The target is a eukaryotic protein with a ribosomal protein eL8/eL30/eS12/Gadd45 domain: MTEEVNPKAYPLAEQALTSKIMTLIQQAVNYKQLRRGANEATKTLNRGLSEFIVMAADAEPIEIILHLPLLCEDKNVPYVFVRSKQALGRACGVSRPIVACSVTIDEGSQLKSQIVSIQQEIERLLV

The starting antibody Fv is: VH: QVQLVQSGAEVKKPGASVKVSCKASGYTFEKYSLHWVRQAPGQGLEWMGYILPIYDLAKYNEKFKGKATMTSDTSASTAYMELSSLRSDDTAVYYCARRVLRSGAYDYWGQGTTVTVSS VL: DIVMTQSPSTLSASVGDRVTITCKASQSLGTKVAWYQQKPGKAPKLLISDASSLESGVPSRFSGSGSGTEFTLTISSLQPDDFATYFCQQGKISRATFGQGTKLEIK

Predicted structure:
């Protein structure tokens, strides 16, 4: 049996990168460097405040978040899909599913080296 | 090896249309934006827009809305740009180019397609 | 639009010379600048991305520097193959804009 992932959910993080992303998101919540939801992600992109965007591949319909990849292309911001909106919600510190979130820029952040590492891993997925 | 191969030169009369093709190989075509850049004789480079085939979406420089139409055929790994209602000032070399995600640079370019509009 | 202003427009130099081309942006780009070489009848060739990252296969005599609003391309010792037109490009947003070009001519 094969698990189907929407082909529009590109690039998709494999299990190791997903775990790394979810851990960083949990830390970003504590550092107030996380914005939850597609609307908040859009705002951070338009304002130039986003380090990278994480989306859920099981968003239904996925079209509700596909403006985010285009905005990321526009703003030259890395973006990646993870498999589960439920898991993303838990990483964001809420009990509801989250279909998209933004890790935000904070000058002097203690998370900077981890953010850069994830950005580099996302870039490798795209080449 | 990434490669972008464009259709051959075109000579057209004013008022005609032309469709330039850009065939991609060596990468997953539908998952990357492909950009169009023109260069008029003796001039610099001017961004026209892009197509992102996986979403079937294009974005245009406002200057070229109504002039250019960007489409793609993912089964053929080919992007197209159609220029309508050609005028003499549409004479240029038209390039397709692939954008590098993080840096915003164009790492692979087609060889260019010269479109000449003359009466 | 983010305006990219190159200087000089034309540069005359001899083989072996060190040359510097400057590009100024109308707003801060961080490091999101690329440099291209273009020879007559050919497509642009990417030399430098992200202000200073040398592209694979580009000779080490090419280097880039700068951040914010001012960027430079340096050729440390000109070779005959380097006589061409050079463009800078901002990559901060998908709506790319290019400098007007610098034609590097043999003296």
């Amino acid at each position: 049996m094969t698990e189907e992932v929407n082909p529009k959910a590109y690039p998709l993080a494999e299990q190791a990168l997903t775990s790394k992303i979810m851990t960083l998101i949990q830390q970003a919540v504590n550092y107030k460097q996380l914005r939850r939801g597609a609307n908040e992600a859009t705002k951070t992109l338009n304002r130039g405040l986003s380090e990278f965007i994480v989306m859920a591949a099981d968003a239904e319909p996925i079209e509700i978040i596909l403006h985010l990849p285009l905005l990321c292309e526009d703003k030259n911001v890395p973006y990646v899909f993870v498999r589960s909106k439920q898991a993303l919600g838990r990483a964001c510190g809420v009990s509801r599913p989250i279909v998209a979130c933004s890790v935000t820029i904070d000058e002097g952040s203690q998370l900077k080296s981890q953010i850069v590492s994830i950005q580099q891993e996302i870039e490798r997925l795209l080449v | 090896q990434v490669q972008l191969v464009q259709s051959g030169a075109e000579v057209k009369k004013p008022g005609a249309s032309v469709k330039v093709s850009c065939k991609a190989s060596g990468y997953t075509f539908e998952k990357y934006s492909l950009h169009w850049v023109r260069q008029a004789p003796g001039q610099g480079l001017e961004w026209m827009g892009y197509i992102l085939p996986i979403y079937d979406l294009a974005k245009y420089n406002e200057k070229f809305k109504g002039k250019a139409t960007m489409t793609s055929d993912t089964s053929a790994s080919t992007a197209y740009m159609e220029l309508s209602s050609l005028r003499s000032d549409d004479t240029a070399v038209y390039y397709c180019a692939r954008r590098v995600l993080r840096s915003g640079a164009y790492d692979y370019w087609g060889q260019g397609t010269t479109v000449t509009v003359s009466s | 639009d983010i305006v990219m202003t190159q200087s000089p427009s034309t540069l005359s130099a001899s083989v072996g010379d060190r040359v510097t081309i400057t590009c100024k942006a109308s707003q801060s780009l961080g490091t999101k600048v690329a440099w291209y070489q273009q020879k007559p009848g050919k497509a642009p060739k990417l030399l430098i991305s992200d202000a200073s990252s040398l592209e694979s296969g580009v000779p080490s005599r090419f280097s880039g520097s700068g951040s914010g609003t001012e960027f430079t391309l340096t050729i440390s010792s000109l070779q005959p193959d380097d006589f061409a037109t050079y463009f800078c490009q901002q990559g901060k947003i998908s709506r790319a804009t290019f400098g007007q070009g610098t034609k590097l001519e043999i003296k």

Numbering is sequential along each chain. HC and LC mark the antibody's heavy and light chains, and unprefixed residues belong to the target. All structures and binding outcomes here are computed, not measured.

The site centres on a helix carrying hydrophobic Leu66, Pro69 and Leu70, then acidic Glu73 and Asp74. Tyr10 and the C-terminal residues Glu123 to Val127 lie alongside. Initially, HC Leu52, HC Tyr55 and HC Leu57 cover the hydrophobic stretch, while HC Arg99 pairs with Glu73 and HC Lys59 with Asp74.

The first mutant is HC L57T + LC S94H. The leucine rests on Leu70, and the serine hydrogen-bonds to Asp74. This pair is expected to give a weaker binder. No reliable pose emerges, so there are no new contacts to explain why.

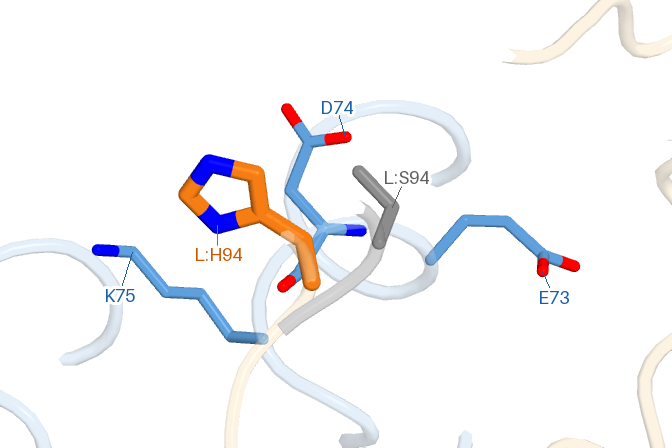
LC S94H near Glu73, Asp74 and Lys75, with the old side chain gray, the new one orange and target residues blue. Each close-up shows one of several predicted models, with close polar atoms joined by dashes; the discussion ignores those that don't recur across predictions.

LC G91A + LC S94A replaces a glycine that grazes Asn76 and that same serine. The result is expected to be a stronger binder and becomes the current lead. LC Ala94 loses one hydrogen bond to Asp74 but keeps the backbone-to-backbone bond and the packing, while LC Ala91 still only grazes Asn76. The serine hydroxyl seems dispensable, though neither swap can claim the gain alone.

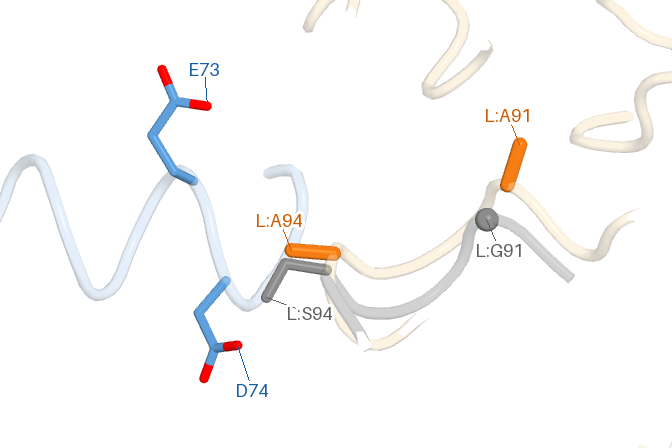
LC G91A + LC S94A, shown with Glu73 and Asp74.

In HC E30I + HC I54V + HC R102K, the glutamate has no steady partner, the isoleucine touches Lys8 and Tyr10, and the arginine lies against Glu123. A stronger binder is predicted, so all three swaps carry forward. HC Ile30 and HC Val54 both meet Tyr10, and HC Lys102 forms a salt bridge with Glu123. Hydrophobic cover for the ring and charge pairing could both contribute.

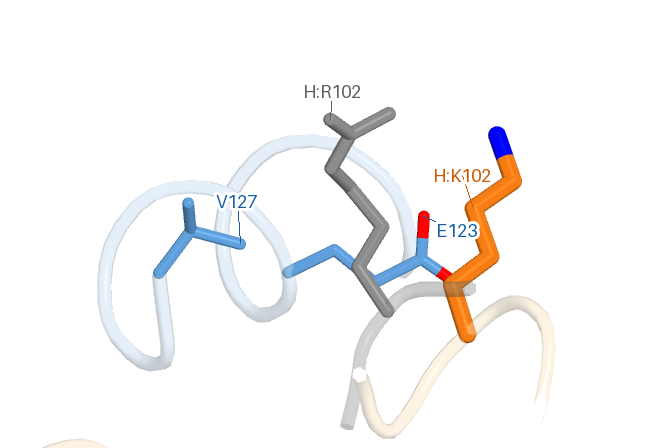
HC R102K beside Glu123 and Val127.

HC F29I + LC I93T changes a phenylalanine with no lasting target contact and an isoleucine that brushes Asp74. This mutant is expected to bind more strongly and takes over as the current lead. The new residues engage the target no more than the old ones, so the contacts don't explain the gain.

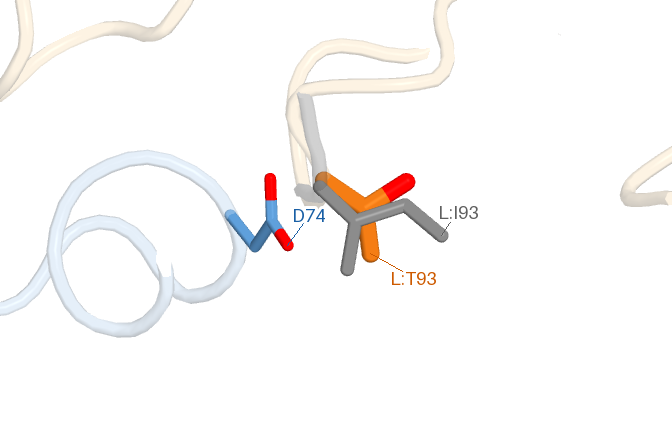
LC I93T next to Asp74.

Next comes HC V54L + HC Y55V. The valine touches Tyr10, while the tyrosine lies across Lys8, Leu66 and Pro69 and hydrogen-bonds to the Tyr10 backbone. The prediction is a weaker binder. HC Leu54 adds Lys8, but HC Val55 keeps only Leu66, and HC Ile30 loses Tyr10. Valine is probably too short to span the tyrosine's patch.

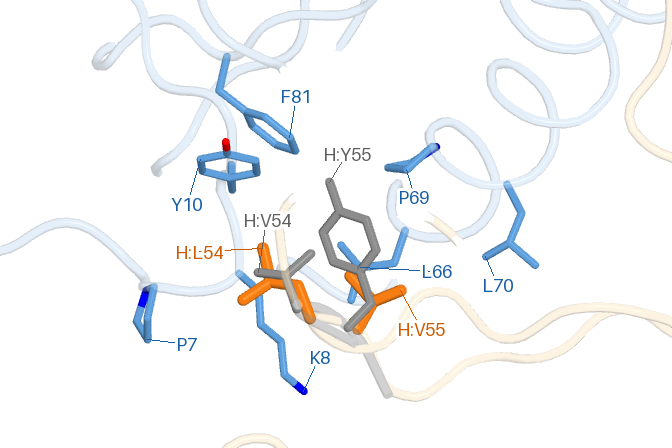
HC V54L + HC Y55V among Lys8, Tyr10, Leu66 and Pro69.

HC T28S + HC Y55R swaps that tyrosine along with a threonine that has no stable target contact. Here a much weaker binder is expected. Yet the arginine retains the tyrosine's partners and adds hydrogen bonds to Tyr79 and the Lys8 backbone. Contacts alone don't account for the drop, but burying a charge near Leu66 and Lys8 may be costly.

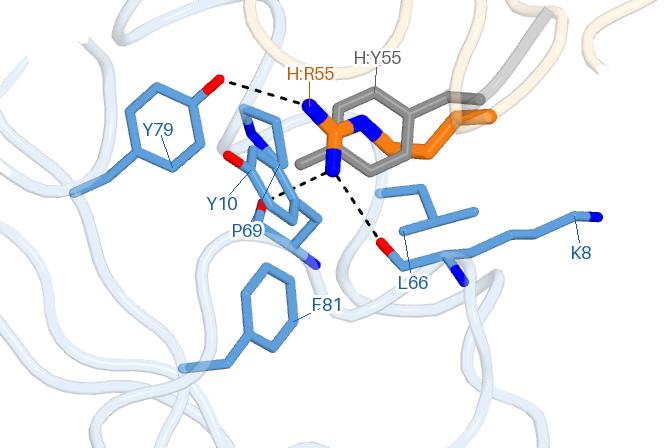
HC Y55R with Lys8, Tyr10, Leu66, Pro69 and Tyr79.

HC I30E + HC V54L alters two residues that sit against Tyr10. It is expected to be a weaker binder than the current lead. The leucine reaches Lys8 as well as Tyr10, but the glutamate hardly meets Tyr10, and HC Leu57 loses Leu70. That fits a preference for nonpolar cover on the ring, although the leucine may share the blame.

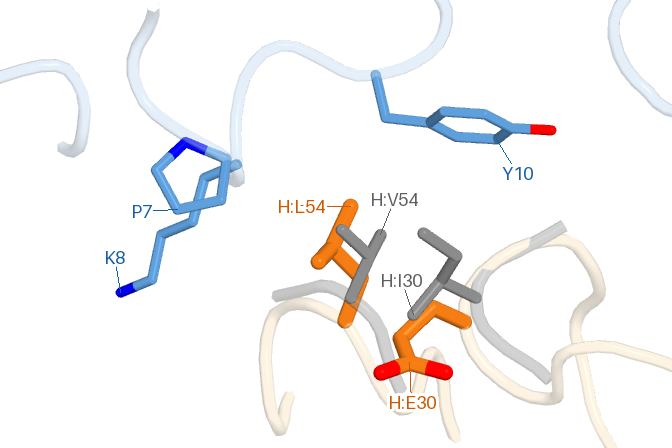
HC I30E + HC V54L near Pro7, Lys8 and Tyr10.

HC K102Y + LC K32T removes two lysines, the first salt-bridged to Glu123 and the second just reaching Asn76. Predicted binding weakens. HC Tyr102 contacts Pro78, Glu123 and Leu126 and bonds to Asn76 through its backbone, while LC Thr32 finds no steady partner. The extra packing may not repay the lost charge pair.

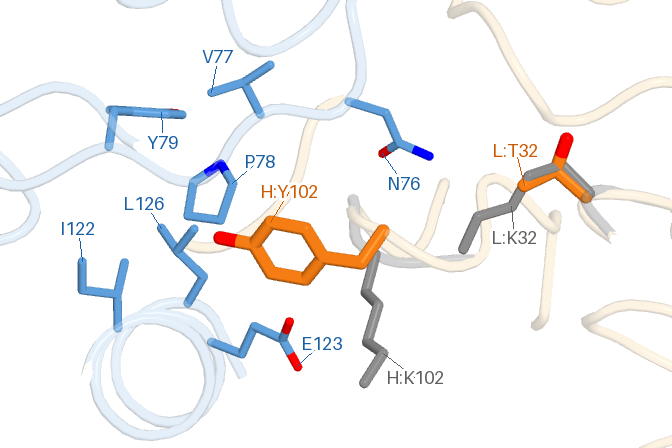
HC K102Y + LC K32T with Asn76, Pro78, Glu123 and Leu126.

With HC Y32H + HC S103T, the outgoing tyrosine leans on Val127 and the serine has no consistent contact. The mutant is expected to be a stronger binder, and both swaps join the current lead. HC His32 keeps Val127 and hydrogen-bonds to the Leu126 backbone, while HC Thr103 skims Asn76. The smaller ring may fit the target's C-terminus better, though its effect isn't isolated.

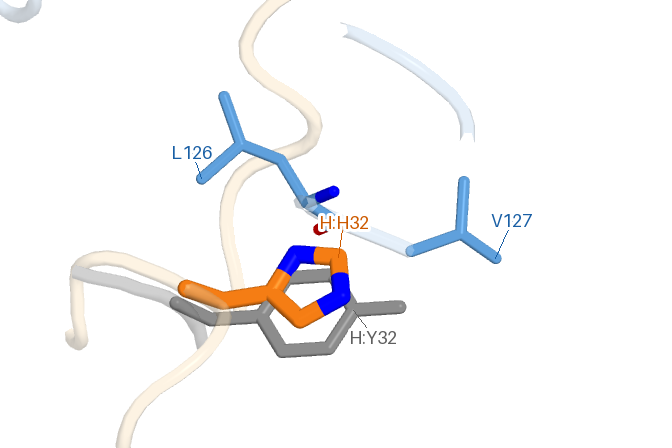
HC Y32H beside Leu126 and Val127.

HC K31Q + HC Y55A replaces a lysine lying on Tyr10 and the tyrosine spanning Lys8, Leu66 and Pro69. The expectation is a weaker binder. Glutamine preserves the Tyr10 contact, but alanine scarcely reaches even Lys8. Losing the ring and its hydrogen bond is the likely cause.

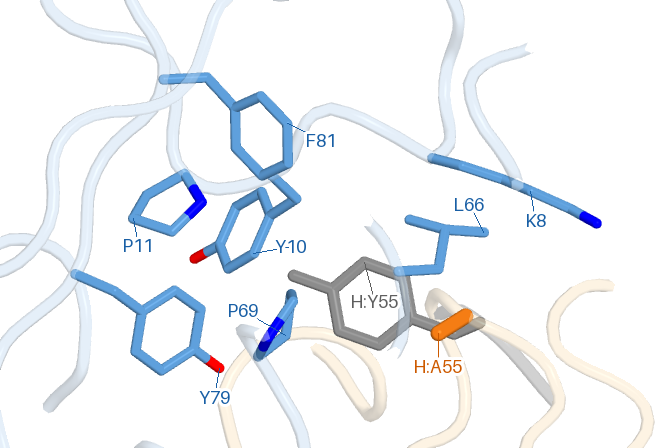
HC Y55A with Lys8, Tyr10, Leu66 and Pro69.

In HC K102N + LC T93H, the lysine sits against Glu123 and the threonine brushes Asp74. This one is expected to bind far more weakly. Asparagine still touches Glu123, histidine only grazes Asp74 and Lys75, and HC Leu101 loses Asn76. Removing a positive charge near Glu123 may matter, but such modest contact changes don't explain the size of the loss.

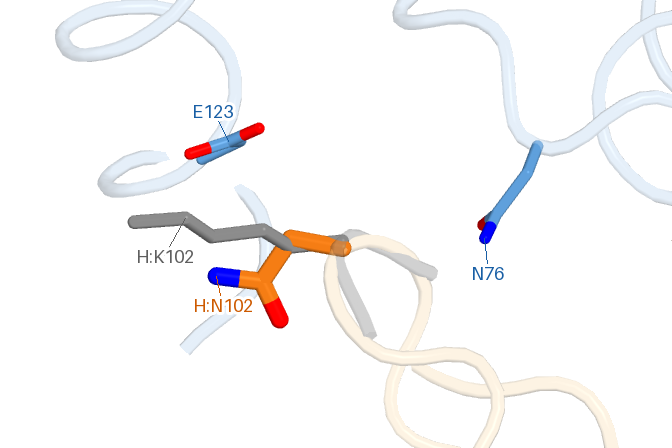
HC K102N near Asn76 and Glu123.

HC V54P + HC Y55A + LC A94W changes the valine on Tyr10, the tyrosine over Lys8, Leu66 and Pro69, and the alanine bonded to Asp74. A much weaker binder is predicted. Proline and tryptophan keep their predecessors' contacts, whereas HC Ala55 makes only glancing ones. The missing ring probably hurts, and proline's rigidity or tryptophan's bulk may add strain.

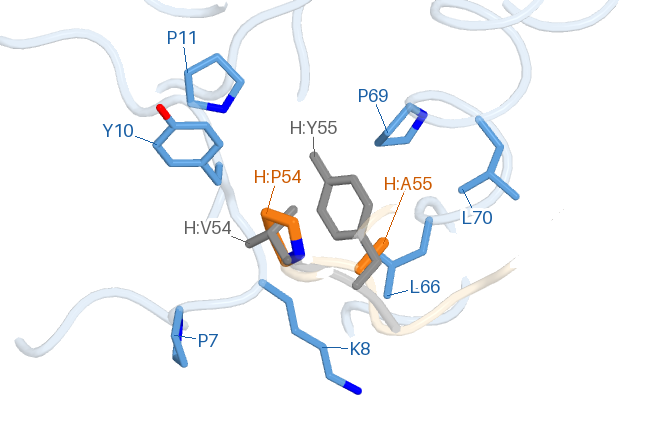
HC V54P + HC Y55A among Lys8, Tyr10, Leu66 and Leu70.

HC K31L + HC S33N swaps the lysine on Tyr10 and a serine hydrogen-bonded to Glu73. Expected binding is about the same, so the current lead stays. Neither new residue engages much, and some contacts with Leu70 disappear. However, HC His32 picks up Tyr10 and hydrogen bonds to Glu73 and Tyr79, which may compensate.

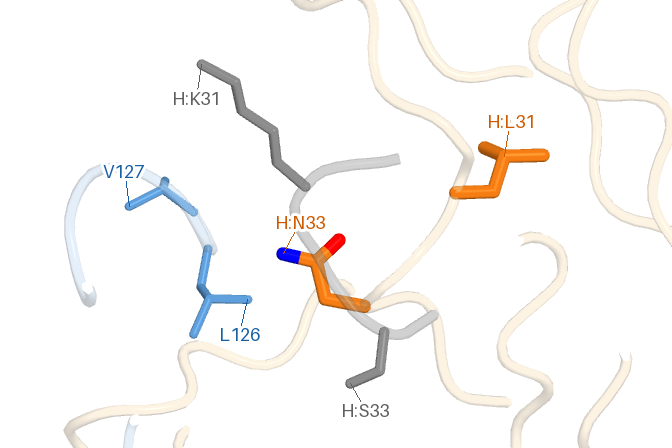
HC K31L + HC S33N near Leu126 and Val127, with the old binder superimposed on the new pose.

HC S33F + HC Y55R replaces the serine bonded to Glu73 and the tyrosine bonded to the Tyr10 backbone. It is expected to be a far weaker binder. Phenylalanine meets Pro69, Leu70 and Glu73, but HC Tyr50 and HC Leu52 stop packing against Leu70, and the arginine holds only Lys8 and Leu66. Crowding may compound the loss of the tyrosine.

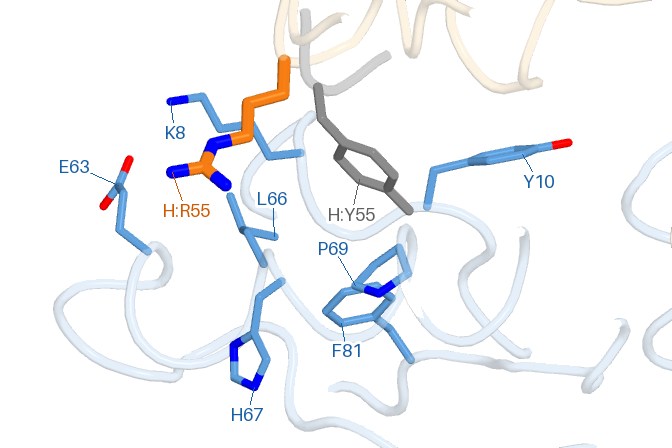
HC Y55R with Lys8, Tyr10, Leu66 and Pro69.

The best design overall carries HC F29I + HC E30I + HC Y32H + HC I54V + HC R102K + HC S103T + LC G91A + LC I93T + LC S94A. Its interface is confidently modelled, and it is expected to be a much stronger binder than the start: VH: QVQLVQSGAEVKKPGASVKVSCKASGYTIIKHSLHWVRQAPGQGLEWMGYILPVYDLAKYNEKFKGKATMTSDTSASTAYMELSSLRSDDTAVYYCARRVLKTGAYDYWGQGTTVTVSS VL: DIVMTQSPSTLSASVGDRVTITCKASQSLGTKVAWYQQKPGKAPKLLISDASSLESGVPSRFSGSGSGTEFTLTISSLQPDDFATYFCQQAKTARATFGQGTKLEIK

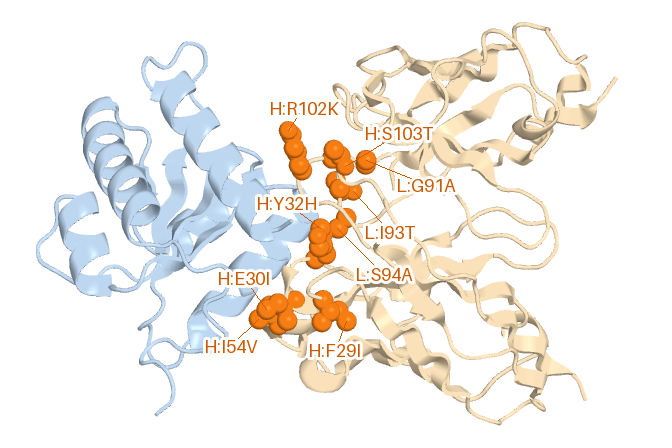
The final complex, with the target pale blue, the binder pale orange and side chains that differ from the start as orange spheres.

For this target, the predictions favor tyrosine at HC 55, spanning Lys8, Leu66 and Pro69, with HC Tyr50, HC Leu52 and HC Leu57 covering Leu70. Tyr10 seems to suit branched nonpolar neighbours such as HC Ile30 and HC Val54. The acidic residues get polar or positive partners: HC Ser33 and HC Arg99 at Glu73, HC Lys59 at Asp74, and HC Lys102 at Glu123. HC His32 holds the C-terminus, and alanine suffices at LC 91 and LC 94, where the backbone does the hydrogen bonding.

The predictions argue against small or charged residues at HC 55, neutral ones at HC 102, and possibly leucine at HC 54. Each of these appears only alongside other swaps, so the recurring patterns deserve more weight than any single mutant.